# Editing a nanobody against an ABM domain-containing protein

The target is an ABM domain-containing protein from Alphaproteobacteria.

Target sequence: MAIMMISDVAGQSVEGYERVLETVQPHYADAQGFLMHSAHATEGGWRIVEVWESREDAGRFFAQHVAPNLPKGIQPKARFESLHTLVRR

Starting nanobody, numbered sequentially along the chain: QVQLQESGGGLVQAGGSLRLSCAASGRTISDFSLGWFRQAPGKEREFVATIFGEKGITYYTDSVKGRFTISRDNAKNTVYLQMNSLKPDDTAVYYCAAFEFNFTEDDFRFAGDYWGQGTQVTVSS

The two are predicted to dock like this:
Amino acid sequence: MAIMMISDVAGQSVEGYERVLETVQPHYADAQGFLMHSAHATEGGWRIVEVWESREDAGRFFAQHVAPNLPKGIQPKARFESLHTLVRR
Amino acid sequence: QVQLQESGGGLVQAGGSLRLSCAASGRTISDFSLGWFRQAPGKEREFVATIFGEKGITYYTDSVKGRFTISRDNAKNTVYLQMNSLKPDDTAVYYCAAFEFNFTEDDFRFAGDYWGQGTQVTVSS
């Protein structure tokens, strides 16, 4: 059953998000359990919404690729929600 | 605050083996997820291996699976990378890193990272 990971990244800028994405994006194609990545600006920073087959898969990818490349002082908070339904093209 | 110091690098012929050590001080390694990263000249730093969580679940980049083994010794506060069947493409500076996560039932927060100074591994053909 797929899960949604919602990360709130306080203080992140569009430039900061794009730099991290540039580094991380090539790894999504081979990431175990990866289904979708989306992101948008918020009043306080950026919000990332991803869909994974498991929270273990999402956590692994975050530790392997995201955390090592975050700007200093940027400390995302993430929560997981189970998806009842996922429809993809 | 944790301080990390790598050792065990050097020059080795292709097909050979090395064991890297990462000694931690200031805090216990059990407080962290731990990993090895490497950076070859002119390339971005890349993930090599991690030992994650209290259960010690390991993950490896595809190019080192079956050849490298990450392990830890909590009594010595040290993390290891056993590197076998080394190839010239493994030539890089190897960094130890510690990642601090704060977990709750359905949430996590990334609290920061700590890095060693690196140790050079050179694999000759």

All structures and binding outcomes here are predictions from a modeled interface, not measurements.

## Step 1: D113N

With D113N, predicted binding is stronger, and this design becomes the current lead. In the binder's CDR3 loop, D113 only grazes target A67, whereas N113 hydrogen bonds to the backbone of A67 and L70. The likely reason is that an amide can donate hydrogen bonds to backbone carbonyls, which a charged aspartate cannot.

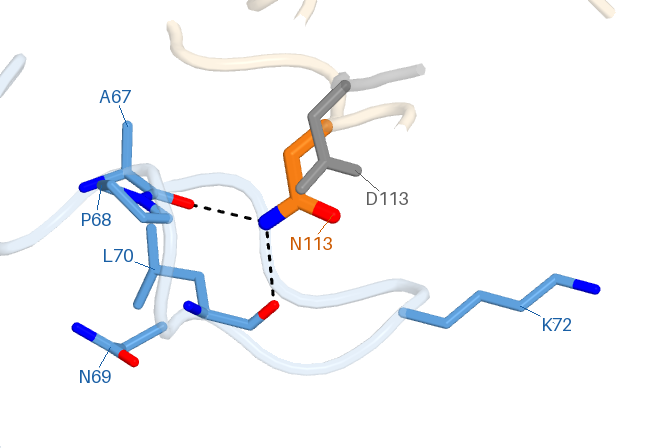
D113N beside target A67, P68 and L70, with the old side chain gray, the new one orange and target residues blue. Only one of the repeated predictions is pictured each time, with dashes for its possible hydrogen bonds; some don't hold up in repeat predictions, and the text doesn't count them.

## Step 2: E105L/F110W

Predicted affinity falls sharply with the CDR3 pair E105L/F110W. In the current lead, E105 hydrogen bonds through its backbone to target R55, and F110 nestles among target F62, A67, L70 and P76. The edited binder cannot be placed reliably, so its contacts are unknown. Tryptophan may be too large for that hydrophobic pocket, but neither edit is tested alone.

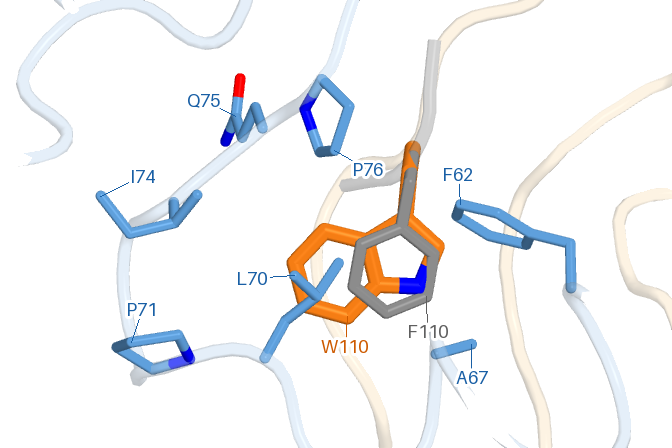
F110W with target F62, A67, L70 and P76.

## Step 3: D107T/F108M

D107T/F108M raises predicted affinity, and both CDR3 edits carry forward. T107 rests against target R79, as the aspartate did. M108 keeps phenylalanine's packing with target F62 and F80 and its backbone hydrogen bond with A78, but gives up packing against M5 and A78.

Elsewhere, binder F101 regains a contact with target A63 lost in step 1, while binder D106 loses its salt bridge to target R55. These contacts do not readily explain the gain.

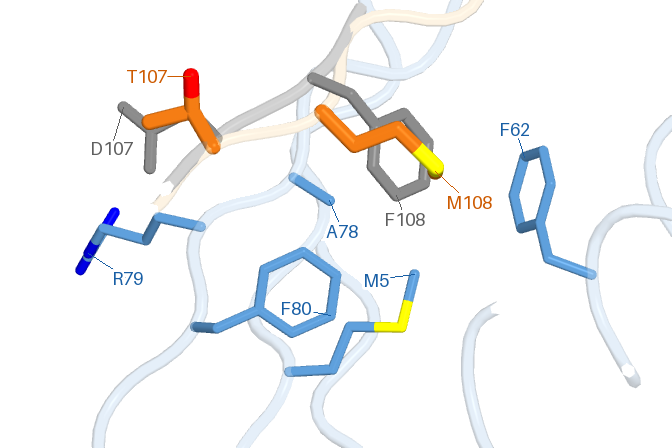
D107T/F108M with target M5, F62, A78, R79 and F80.

## Step 4: F99L/F101L

Predicted binding strengthens with F99L/F101L, which joins the current lead. In CDR3, L99 preserves the contacts with target A67 and P68 and adds A63. L101 lies against target F62 and A63, just as F101 did. Leucine may fit this helical surface more closely than a flat ring, though the credit belongs to the pair.

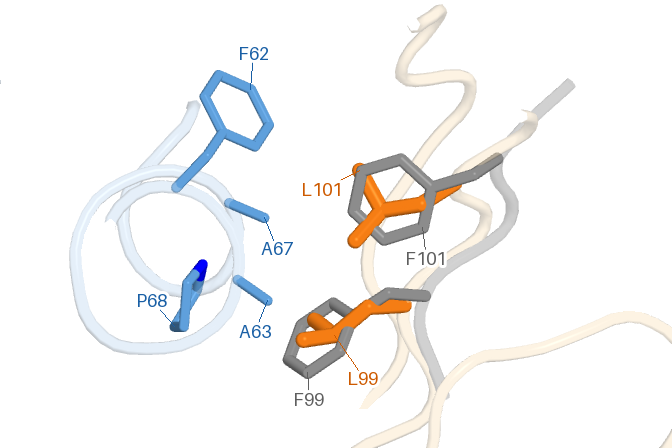
F99L/F101L with target F62, A63, A67 and P68.

## Step 5: L99S

L99S weakens predicted binding and is dropped. Where leucine covers target A63, A67 and P68, serine only skims A67 and P68. Binder N113 also loses its hydrogen bond to target L70, and binder Y59 its packing against target R60. A small polar side chain probably leaves this nonpolar patch underfilled.

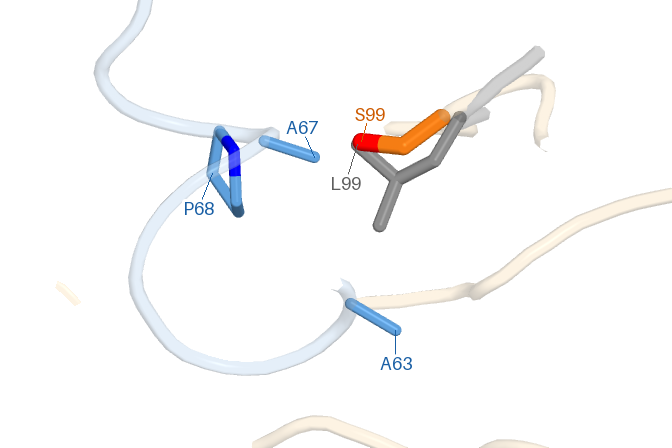
L99S with target A63, A67 and P68.

## Step 6: I57K/R109T

After I57K/R109T, predicted affinity rises, and the current lead takes both edits. In CDR2, I57 has no consistent partner, but K57 forms a salt bridge with target E56. In CDR3, T109 keeps arginine's contact with target K77. Binder F52 gains packing against target R60, while binder M108 loses some against target A78.

Both edits make electrostatic sense: one pairs opposite charges, and the other removes a positive charge beside a lysine. Either could be responsible.

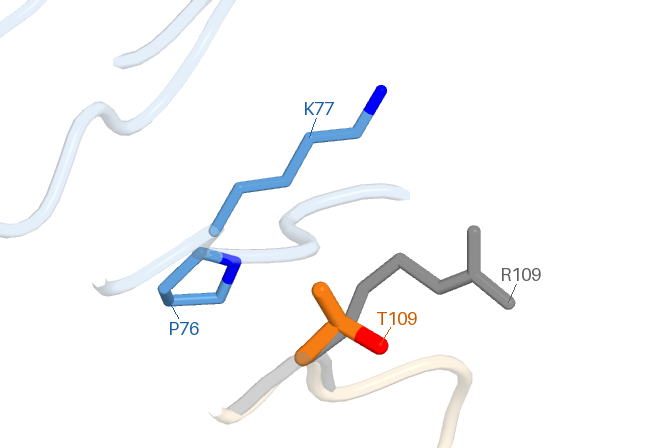
R109T with target P76 and K77.

## Step 7: L99D/A111R

L99D/A111R gives weaker predicted binding, so the current lead stands. D99 trades leucine's packing for glancing contact with target A63 and A67, while R111 keeps alanine's backbone hydrogen bond to target Q75. The binder also loses its salt bridge to target E56, packing against K77 and hydrogen bond to L70. A charge on the nonpolar patch is a plausible cause.

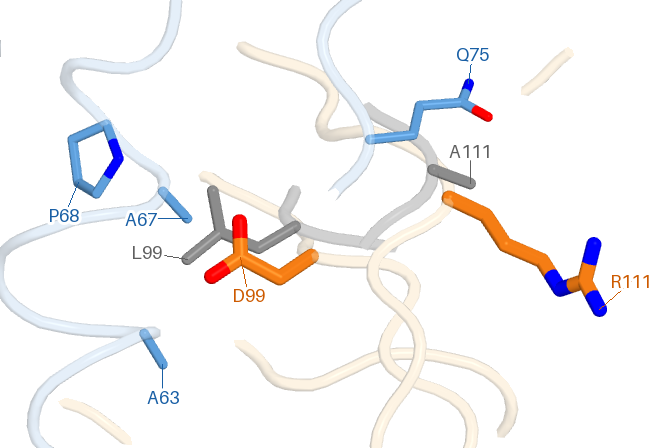
L99D/A111R with target A63, A67, P68 and Q75.

## Step 8: Y59R/T107S

Predicted binding is much weaker with Y59R/T107S, and neither edit is kept. Y59 in CDR2 hydrogen bonds to target E56 and leans on R60. R59 still touches target R60, but loses the hydrogen bond and brings like charges together. S107 has little of threonine's contact with target R79, and binder F52 comes away from target G59 and R60. Repulsion and poorer packing may both contribute.

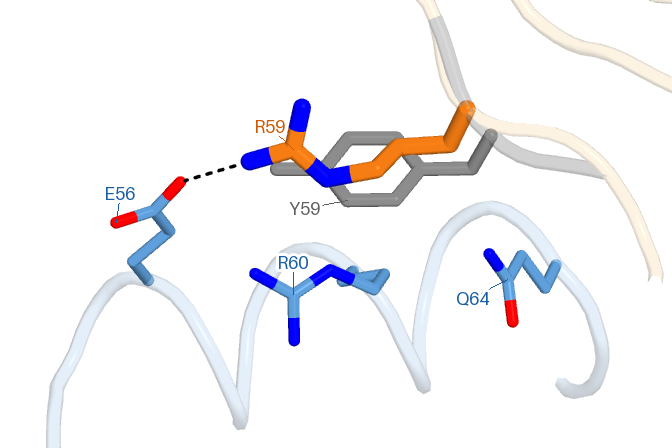
Y59R with target E56, R60 and Q64.

## Step 9: T107E/A111R

T107E/A111R leaves predicted affinity about the same, and the current lead stays. Glutamate might seem a natural partner for target R79, yet E107 only brushes it and forms no salt bridge. R111 retains the backbone bond to target Q75. New packing of binder F103 against target G59 and F80 may offset the loss of K57's salt bridge and of L99's contact with target P68.

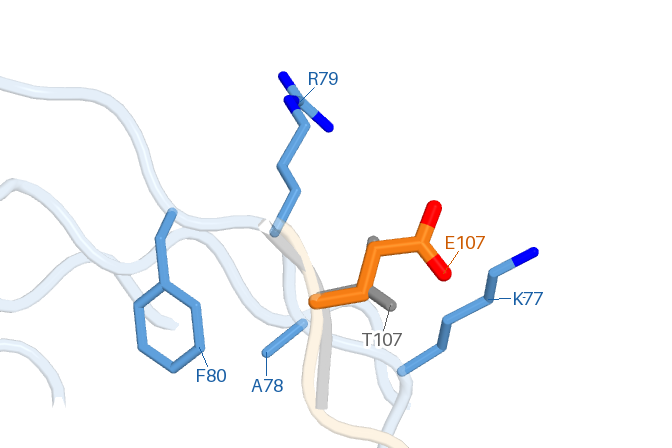
T107E with target K77, A78, R79 and F80.

## Step 10: Y59E/F110V

With Y59E/F110V, predicted affinity drops steeply, and the pair is discarded. No dependable model of the complex emerges, leaving only the old contacts as clues. Glutamate would put a negative charge where tyrosine hydrogen bonds to target E56, and valine would probably underfill the pocket around target F62 and L70.

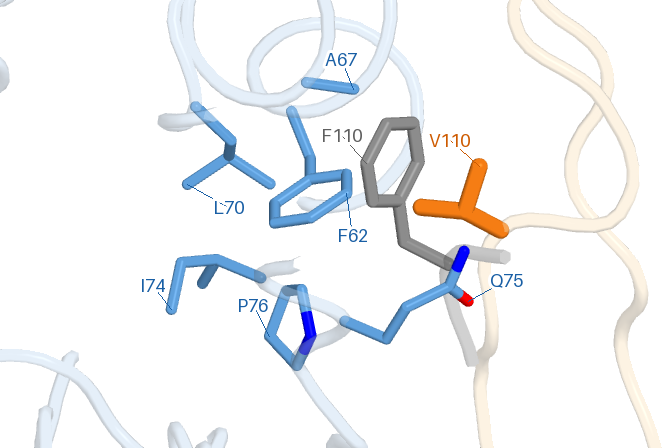
F110V with target F62, A67, L70 and P76.

## Step 11: L99V/L101F

L99V/L101F makes predicted binding far weaker and is not adopted. V99 reaches target A67 but no longer A63 or P68, while F101 keeps leucine's partners, target F62 and A63. The salt bridge to target E56 and the hydrogen bond to L70 disappear. Valine may be too short, although the restored ring could share the blame.

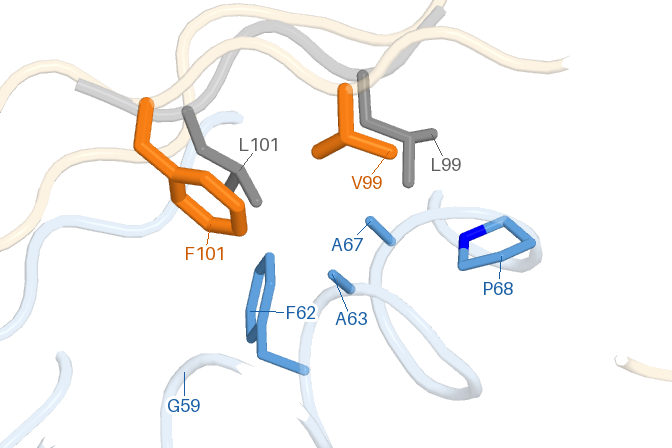
L99V/L101F with target F62, A63, A67 and P68.

## Step 12: D106W/T107W

Predicted affinity falls with D106W/T107W, leaving the current lead in place. W106 keeps the backbone hydrogen bond with target F80, and W107 adds target A78 to the existing R79 contact. However, binder L99 loses target P68, and binder N113 loses its bond to target L70. The bulky rings may gain local contact at the cost of shifting the rest of CDR3.

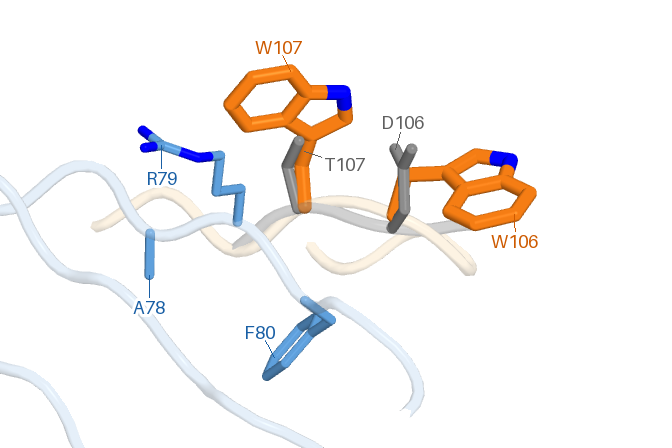
D106W/T107W with target A78, R79 and F80.

## Step 13: F110Y

The single edit F110Y greatly weakens predicted binding and is set aside. Tyrosine keeps phenylalanine's contacts, adds target Q75 and hydrogen bonds to the backbone of target A67. Meanwhile, binder N113 loses its bond to target L70, and binder L99 slips off target P68. The size of the fall is hard to read from these contacts, but the hydroxyl may crowd a snug pocket and be costly to bury.

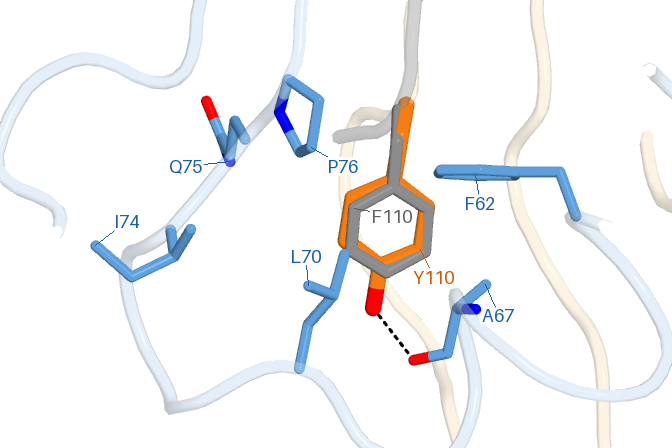
F110Y with target F62, A67, L70, Q75 and P76.

## Step 14: L99F/N113Q

L99F/N113Q lowers predicted affinity, so neither edit carries forward. F99 touches target A67 and P68 but misses A63, and Q113 bonds to the backbone of target A67 but not L70. Binder L101 also loses target A63, and binder K57 its salt bridge. Both replacements keep similar chemistry in a larger side chain, suggesting that precise fit matters here.

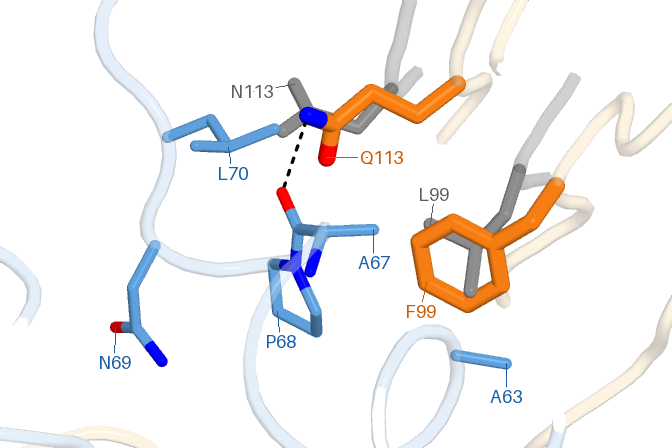
L99F/N113Q with target A63, A67, P68 and L70.

## Step 15: L99Y

Predicted binding is far weaker after L99Y, and leucine stays. Like phenylalanine, Y99 meets target A67 and P68 without A63. Binder N113 loses its bond to target L70, and a new hydrogen bond from binder Y59 to target R60 does not appear to compensate. A large ring with a polar tip seems poorly suited to this patch.

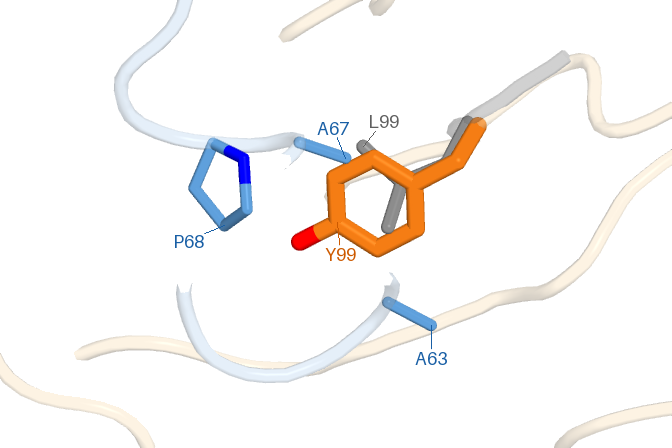
L99Y with target A63, A67 and P68.

## Step 16: L99V/A111R

With L99V/A111R, predicted affinity falls, and the current lead is unchanged. This time V99 holds only target A63, while R111 keeps the backbone bond to target Q75. Binder K57 and Y59 lose their polar links to target E56, although some new packing appears elsewhere. Since A111R is part of a neutral pair in step 9, the shorter valine is the likelier cause.

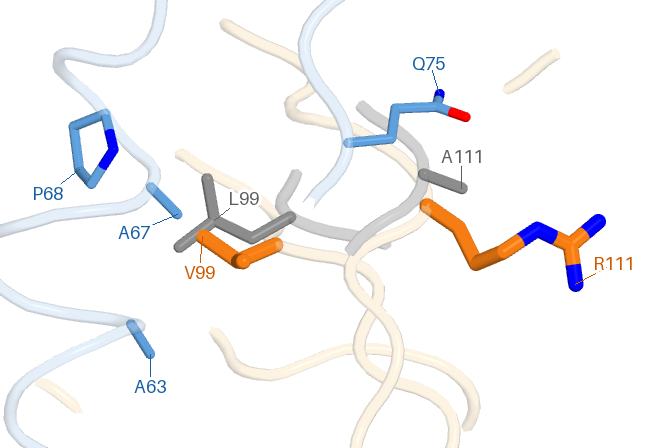
L99V/A111R with target A63, A67, P68 and Q75.

## What this target wants

The best design overall comes from step 6. It carries I57K/F99L/F101L/D107T/F108M/R109T/D113N, and its predicted binding is far stronger than the starting nanobody's, with a confidently modeled interface.

Final sequence: QVQLQESGGGLVQAGGSLRLSCAASGRTISDFSLGWFRQAPGKEREFVATIFGEKGKTYYTDSVKGRFTISRDNAKNTVYLQMNSLKPDDTAVYYCAALELNFTEDTMTFAGNYWGQGTQVTVSS

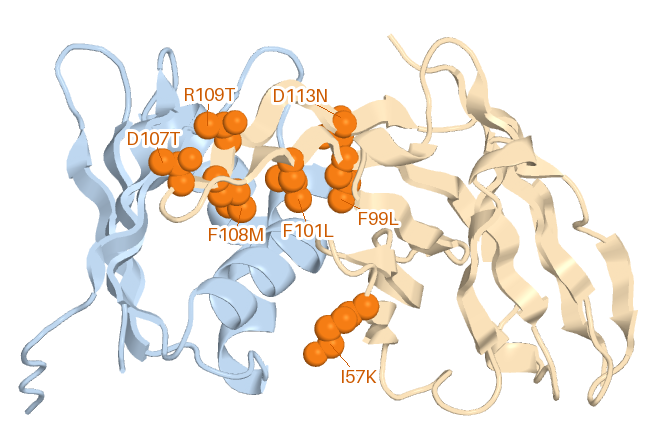
The final complex, with the target pale blue, the binder pale orange and side chains that differ from the start as orange spheres.

The predictions favor closely fitting nonpolar side chains in CDR3. Binder position 110 suits phenylalanine, set among target F62, A67, L70 and P76. Position 99 suits leucine, which spans target A63, A67 and P68. Binder L101 and M108 pack around target F62, though each arrives in a paired edit. Framework residues F37, R45 and W115 meet target P68 and remain untested.

Among polar contacts, the clearest predicted preference is for asparagine at binder position 113, bonding to the backbone of target A67 and L70. CDR3 also uses its own backbone to bond with target Q75, P76, A78 and F80, with neutral threonines at 107 and 109 beside target R79 and K77. In CDR2, paired edits favor lysine at 57 and tyrosine at 59, both engaging target E56.

The predictions argue most directly against serine or tyrosine at binder position 99 and tyrosine at 110. Paired edits also caution against valine or aspartate at 99, resizing 110, a charge at 59, a longer amide at 113 and tryptophans at 106 and 107.